Side-chain replacements in a nanobody modelled against a YchJ-like protein

The target was a YchJ-like middle NTF2-like domain-containing protein, possibly one domain of it. The site comprised helices, strands and adjoining loops, and presented both aromatic and acidic side chains.

Target sequence: MNCPCCSGKEYENCCELFHLNKELPKTTEELMRSRYAAFAMVLPEYLVDTTHSSTQKDNDFSDIEDWAKSNKWLKLEIVFAKANKVRFRAYYQDKQGEIYEHDELSTFVQENGKWFYVDGEFY

Starting nanobody (VHH) sequence: QVQLVESGGGMVQPGGSLRLSCAASGFTFSNYLMSWVRRAPGKGPEWVSTILMIFLSRDYADSVKGRFTISRDNAKNTLYLQMNSLKPEDTALYYCAKGKGDSKYDFDYWGQGTQVTVSS

A model of the two together, with the target as the first chain:
Amino acid sequence: MNCPCCSGKEYENCCELFHLNKELPKTTEELMRSRYAAFAMVLPEYLVDTTHSSTQKDNDFSDIEDWAKSNKWLKLEIVFAKANKVRFRAYYQDKQGEIYEHDELSTFVQENGKWFYVDGEFY
Amino acid sequence: QVQLVESGGGMVQPGGSLRLSCAASGFTFSNYLMSWVRRAPGKGPEWVSTILMIFLSRDYADSVKGRFTISRDNAKNTLYLQMNSLKPEDTALYYCAKGKGDSKYDFDYWGQGTQVTVSS
């Protein structure tokens, strides 16, 4: 099946490698795409595990799971990716049919060869 | 009928910590972005922080980044603000605010606020 991250690759050859811990994302863009795909595939543990410890404390796996299941994940657009920052737009639809655009400049940090999401600036 | 009720304010010395809570009812809490806004004496409202479910995304005003942590518990319909390393300039009435949709700049409901006072 096509990867939900909108890379144009098959899931098995794209974000599944990261979700199964066969590889680590090498760039912030790869991490960002893998986190979007984790939302679309309802993988809350991956989202928690790739969130930096400075912001990690409030994660509730069942809440993340319920919210991800209650939305239809439409599209991811990477606007740019540079060093430790990614600007992206994510599109999703709630159960009432309302479509949302989330536009964020995300900040990432790399520790011991692994990239983590820290926080973002919303537009 | 939407209700937002803030609590957890009080008096604390500089360098101290407080945890604010906001109890929400009358809407599907998990569907909306939630924010903290504060109003210092003699000043207008200042946005503090916003939290969304998408990507577990959180955004903070520069003045509080690294010291404050926004969180939510959707099972309890509760928004939180953990405030550490408090400074006198953090003294304000803190409001919980519900977004209209996915915009952090549009709010349709506010609570009554909870007072935070940071003084020696």

Every structure and effect reported here was computed, not measured. Numbering ran sequentially along each chain, and residues belong to the binder unless assigned to the target.

1. Serine 30 to isoleucine, methionine 53 to lysine, arginine 58 to tryptophan and aspartate 102 to arginine gave poorer predicted engagement than the starting design, which remained the parent sequence. No reliable pose emerged. Met53 had lain against target Ile64 and Trp67, a hydrophobic surface that may have disfavored lysine, but no replacement was isolated.

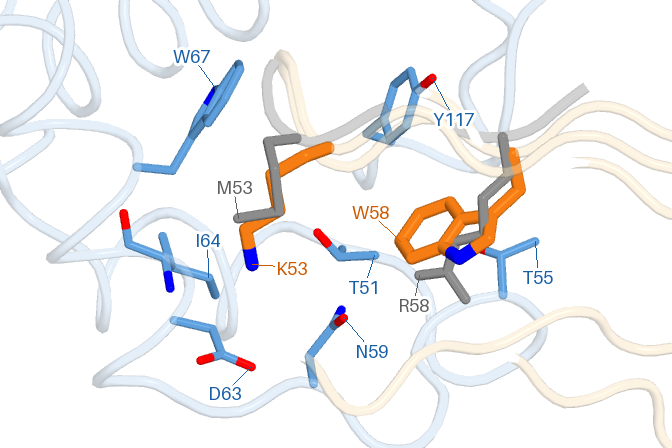
Arginine 58 to tryptophan and methionine 53 to lysine (old side chains gray, new orange), with target Thr55, Ile64 and Trp67 (blue). Here and below, any dashes link polar atoms that lie close in one sampled model; the discussion ignores those that don't recur across predictions.

2. The outcome of asparagine 31 to tyrosine, leucine 52 to isoleucine, isoleucine 54 to phenylalanine and aspartate 102 to tyrosine was a predicted gain in binding, and all four were kept. In CDR1, Tyr31 rested on target Trp67, which asparagine had only grazed. In CDR2, Ile52 preserved contact with target Phe122, while Phe54 newly reached target Tyr36, Phe88 and Ala90, taking over some contacts from Phe55. In CDR3, Tyr102 met target Tyr92 as well as Tyr100. Broader aromatic packing plausibly explained the joint gain.

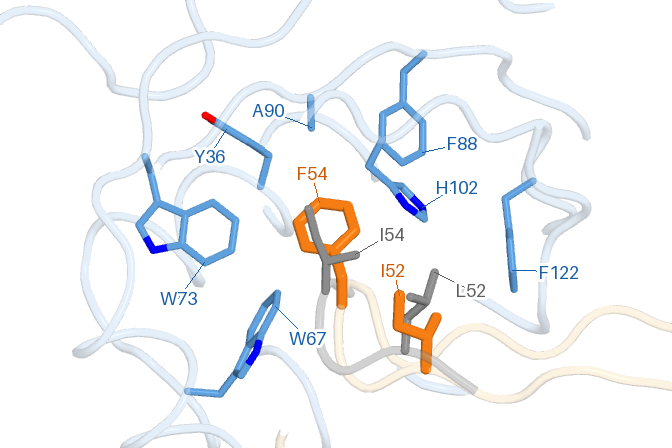
Isoleucine 54 to phenylalanine and leucine 52 to isoleucine, with target Tyr36, Trp73, Phe88 and Phe122.

3. Following phenylalanine 54 to leucine, arginine 58 to threonine and tyrosine 102 to aspartate, the binder was expected to bind less tightly and was set aside. Leu54 fell short of target Tyr36, Trp67, Phe88 and Ala90. Thr58 kept the backbone hydrogen bond to target Gly120 but lost the salt bridge to target Asp58, and Asp102 traded aromatic packing for a hydrogen bond to the backbone of target Glu101. Any of these losses could have contributed.

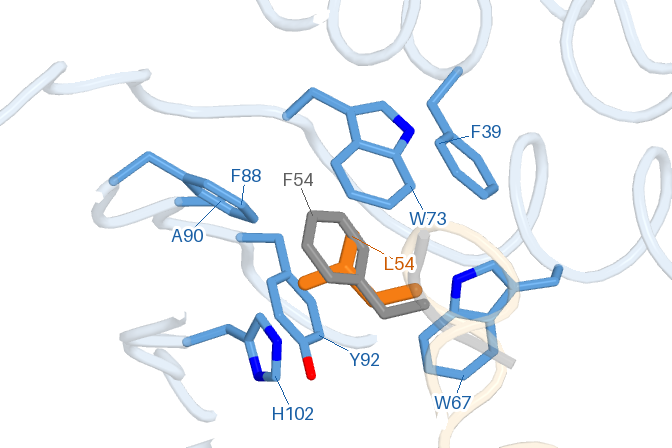
Phenylalanine 54 to leucine, with target Trp73, Tyr92 and His102.

4. With phenylalanine 55 to tyrosine, leucine 56 to serine, arginine 58 to tyrosine and lysine 104 to tyrosine in place, modelled engagement was far worse, and none was retained. The binder could not be placed with confidence. Phe55 had sat among target Met32, Phe39 and Phe88, and Leu56 against target Leu47 and Ile64, nonpolar surroundings that probably accommodated hydroxyl groups poorly.

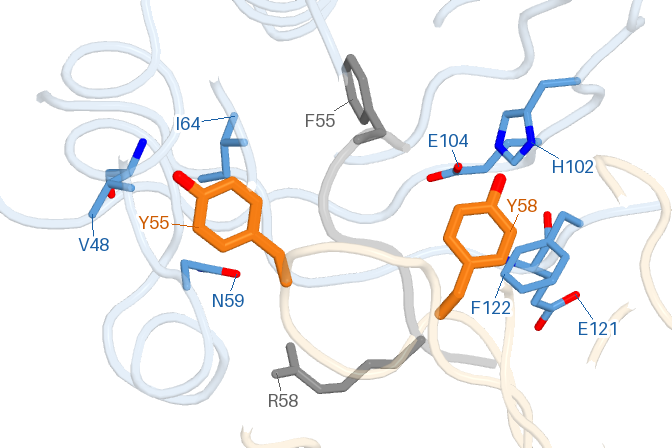
Phenylalanine 55 to tyrosine and arginine 58 to tyrosine, overlaid on the parent pose, with target Asn59, Ile64 and Phe122.

5. Serine 30 to isoleucine alone produced a predicted loss of binding and was not kept. Serine had lacked a steady partner, whereas Ile30 lay against target Trp67 and formed a backbone hydrogen bond to it. These added contacts did not explain the loss, although Asp62 also came near the like-charged target Glu121.

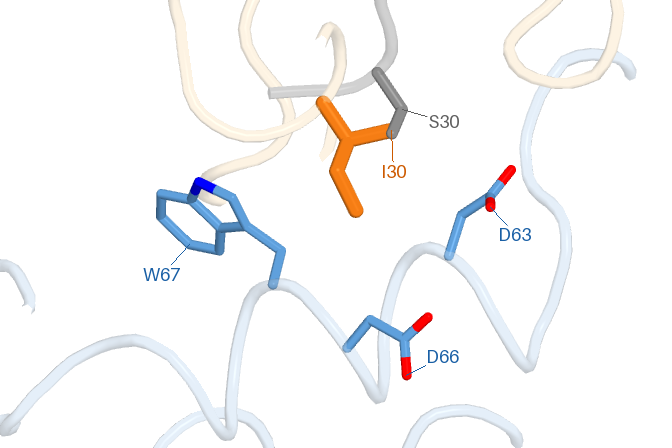
Serine 30 to isoleucine, with target Asp63, Asp66 and Trp67.

6. After tyrosine 102 to asparagine, weaker binding was predicted, and the parent sequence stood. Asn102 still touched target Tyr100 but hydrogen-bonded to target Tyr92 instead of packing against it. That bond apparently did not compensate for the ring.

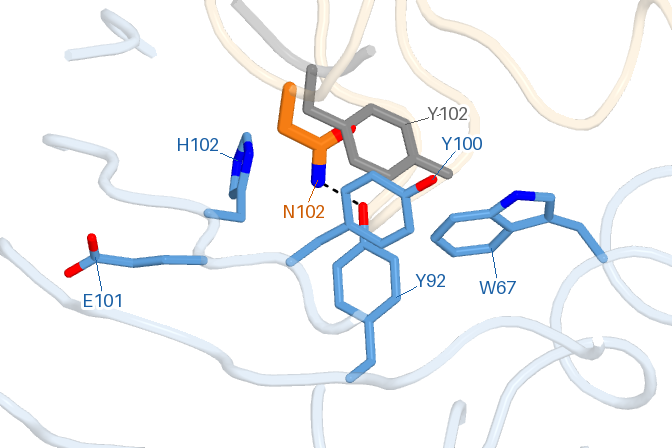
Tyrosine 102 to asparagine, with target Tyr92 and Tyr100.

7. With serine 57 to threonine, the target was predicted to be engaged better than by the parent sequence, and the replacement was adopted. Thr57 preserved the hydrogen bonds to target Glu104 and Tyr117, while its packing shifted from target Phe122 to Glu104 and Gly120. The added methyl group probably improved the fit without sacrificing the hydroxyl.

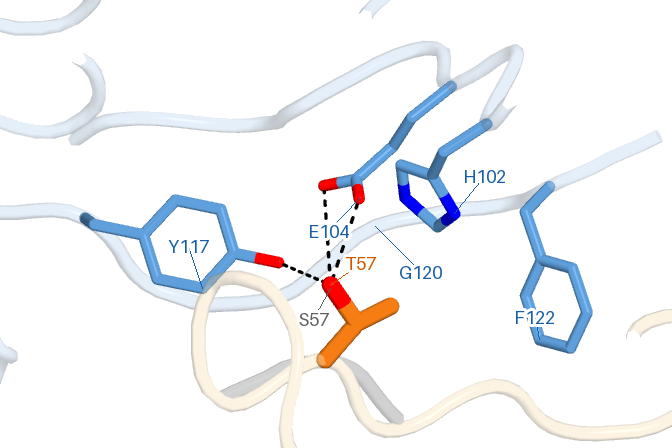
Serine 57 to threonine, with target Glu104, Tyr117 and Gly120.

8. Isoleucine 52 to asparagine, threonine 57 to glutamate, arginine 58 to tyrosine and aspartate 59 to tyrosine brought a large loss of computed binding and were discarded. No dependable complex was obtained. Glu57 would have put negative charge beside target Glu104, and the tyrosines may have disrupted hydrogen bonds to the target backbone at Thr55 and Phe122.

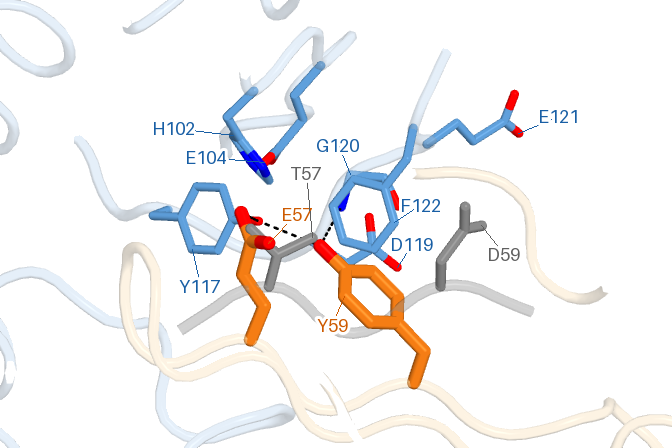
Threonine 57 to glutamate and aspartate 59 to tyrosine, with target Glu104, Glu121 and Phe122.

9. Following methionine 53 to arginine, phenylalanine 54 to asparagine, arginine 58 to tyrosine and aspartate 59 to tyrosine, much weaker binding was expected, and the parent sequence was retained. The pose was uncertain. Met53 and Phe54 had together covered target Ile64, Trp67, Trp73 and Phe88, which presumably suited charged or polar substitutes poorly.

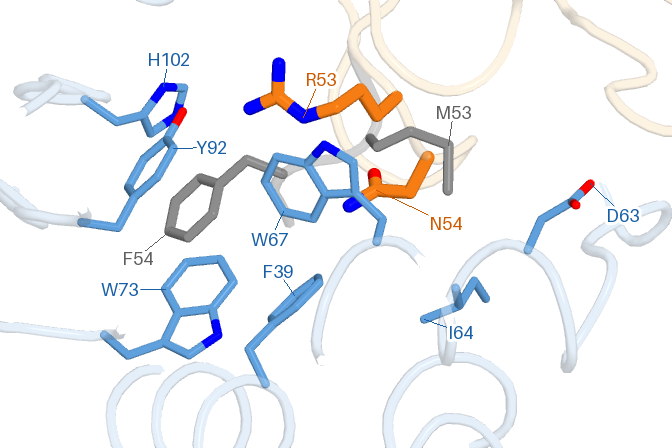
Phenylalanine 54 to asparagine and methionine 53 to arginine, overlaid on the parent pose, with target Ile64, Trp67 and Trp73.

10. With methionine 53 to histidine, phenylalanine 55 to tyrosine and threonine 57 to tryptophan, predicted engagement was far poorer, and the variant was dropped. It had no well-defined placement. Tryptophan removed the hydroxyl that had bonded to target Glu104 and Tyr117, and both it and Tyr55 may have crowded the site.

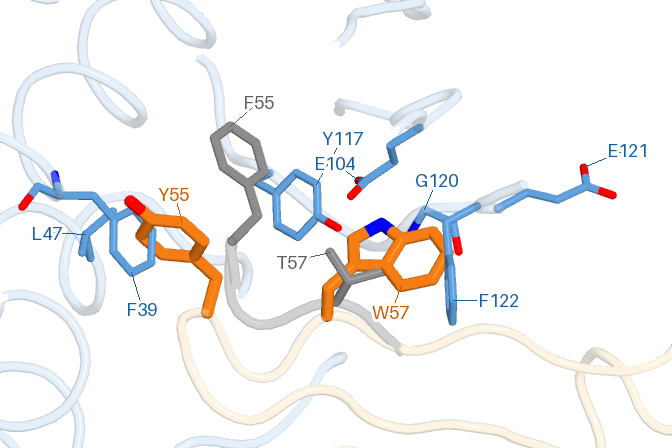
Phenylalanine 55 to tyrosine and threonine 57 to tryptophan, overlaid on the parent pose, with target Phe39, Glu104 and Tyr117.

11. The outcome of serine 30 to isoleucine, now alongside Thr57, was again a predicted loss of binding, so serine stayed. Serine had brushed target Trp67, and isoleucine only skimmed target Asp63, Asp66 and Trp67. The contacts offered no clear explanation.

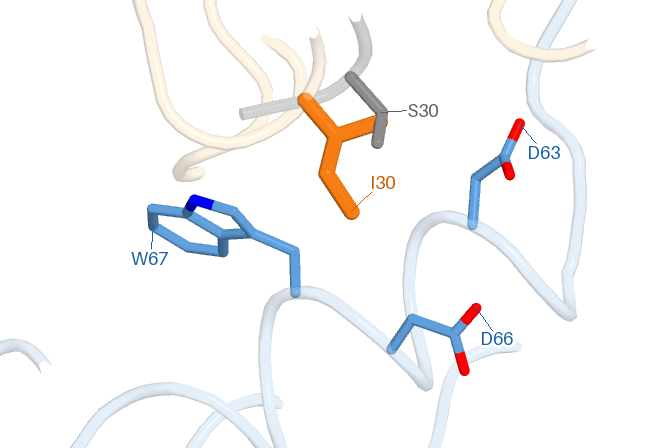
Serine 30 to isoleucine, with target Asp63, Asp66 and Trp67.

12. After isoleucine 52 to asparagine, phenylalanine 55 to aspartate, threonine 57 to isoleucine and arginine 58 to tyrosine, the binder was predicted to bind far less tightly and was not carried forward. Its position was unresolved. Asp55 would have brought charge into the largely nonpolar surroundings of Phe55, and Ile57 lacked threonine's hydrogen-bonding hydroxyl.

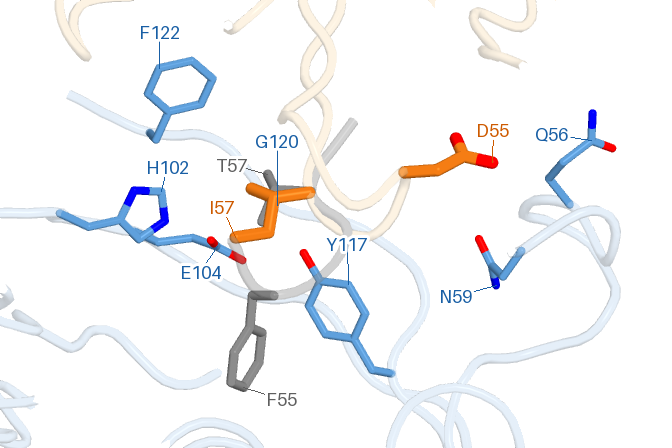
Phenylalanine 55 to aspartate and threonine 57 to isoleucine, overlaid on the parent pose, with target His102, Glu104 and Tyr117.

13. With methionine 53 to leucine, phenylalanine 54 to proline, threonine 57 to serine and tyrosine 102 to asparagine, modelled engagement was much worse, leaving the parent sequence unchanged. Leu53 held only target Trp67, Pro54 reached only target Trp67 and Tyr92, and Phe55 lost its backbone hydrogen bond to target Arg35. Reduced packing probably contributed, though Ser57 and Asn102 had each also been less favorable in single comparisons.

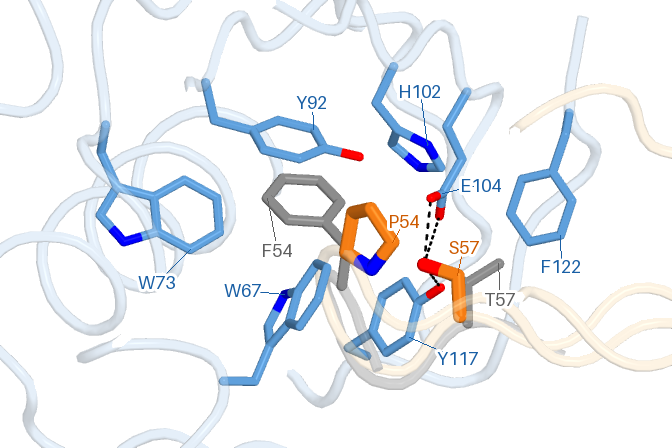
Phenylalanine 54 to proline and threonine 57 to serine, with target Trp67, Tyr92 and Glu104.

14. Tyrosine 102 to leucine led to a loss of computed binding and was not adopted. Tyrosine had contacted target Trp67, Tyr92 and Tyr100, whereas leucine kept only the last. Together with round 6, this suggested that neither polarity nor hydrophobicity alone could stand in for tyrosine.

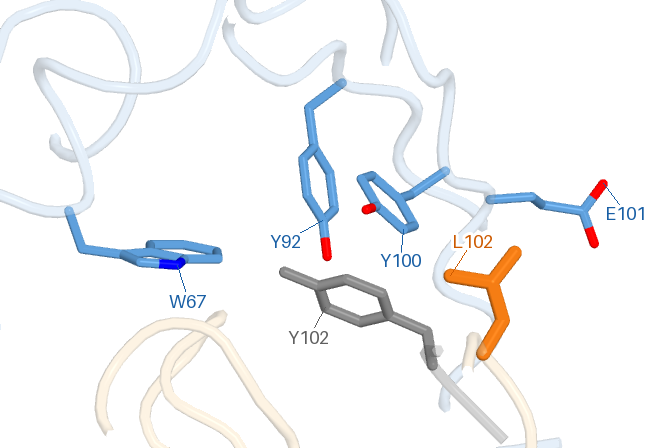
Tyrosine 102 to leucine, with target Trp67, Tyr92 and Tyr100.

15. Following phenylalanine 29 to leucine, serine 30 to isoleucine and glycine 99 to alanine, much tighter binding was predicted, and all three entered the parent sequence. Ile30 settled against target Asp63, where serine had only grazed target Trp67, and Phe54 and Leu56 gained contact with target Phe39. Positions 29 and 99 had no steady target contact before or after. Because Ile30 alone had been unfavorable on the same parent, Leu29, Ala99 or both probably acted indirectly, perhaps by reshaping the loops.

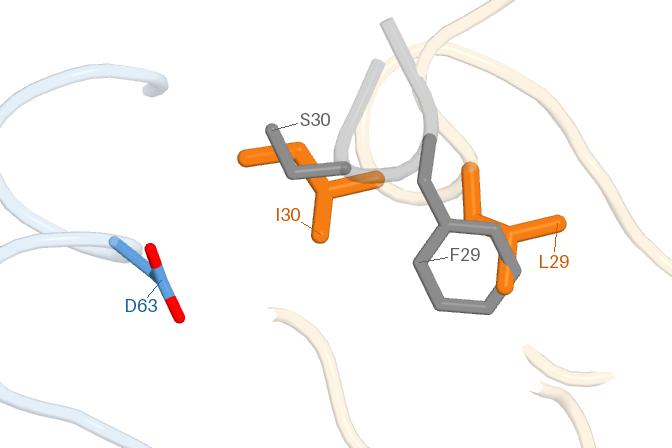
Serine 30 to isoleucine and phenylalanine 29 to leucine, with target Asp63.

16. With leucine 33 to valine, phenylalanine 54 to serine, threonine 57 to valine and aspartate 59 to leucine, predicted engagement was far worse, and none was kept. No trustworthy pose was found. Ser54 was probably too small and polar for the aromatic pocket, while Val57 and Leu59 could not supply side-chain hydrogen bonds to target Glu104, Tyr117 and Phe122.

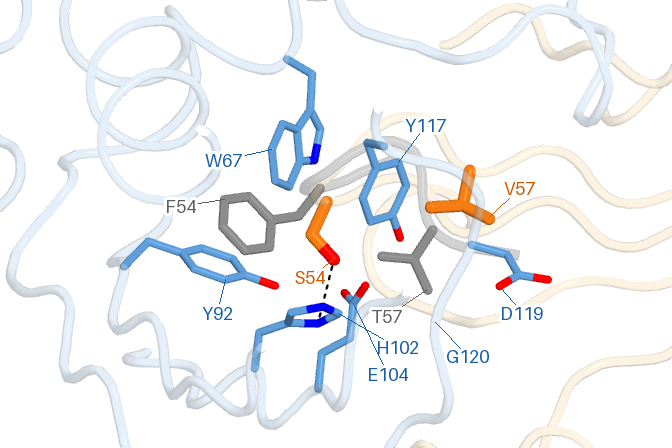
Phenylalanine 54 to serine and threonine 57 to valine, with target Trp67, His102, Glu104 and Tyr117.

The best design came from round 15. Its interface was modelled with confidence, and its predicted binding was far better than that of the starting design. It differed from the start by Leu29, Ile30, Tyr31, Ile52, Phe54, Thr57, Ala99 and Tyr102.

Final sequence: QVQLVESGGGMVQPGGSLRLSCAASGFTLIYYLMSWVRRAPGKGPEWVSTIIMFFLTRDYADSVKGRFTISRDNAKNTLYLQMNSLKPEDTALYYCAKAKGYSKYDFDYWGQGTQVTVSS

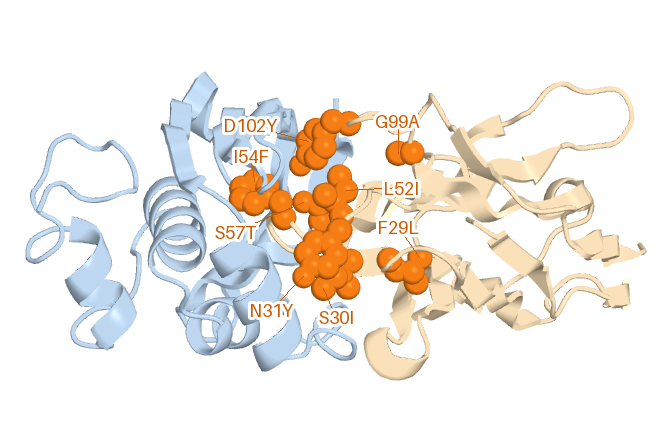
The whole final complex, with the target pale blue, the binder pale orange and side chains differing from the start as orange spheres.

Overall, the predictions favored an interface carried by CDR2. Its hydrophobic core placed Met53 on target Ile64 and Trp67, Phe54 among target Tyr36, Trp73 and Phe88, Phe55 against target Met32 and Phe39, and Leu56 on target Leu47. A polar edge followed, with threonine preferred at 57 for bonding to target Glu104 and Tyr117, and Arg58 and Asp59 bonding to the target backbone. Outside CDR2, tyrosine was favored at 102 beside target Tyr92 and Tyr100, Tyr31 covered target Trp67, and Ile30 was favored only in the company of Leu29 and Ala99. The predictions disfavored smaller residues at 102 and, on evidence from combined replacements only, charge at 53, smaller or more polar residues at 54 to 56, loss of the hydroxyl at 57, and aromatic residues at 58 or 59.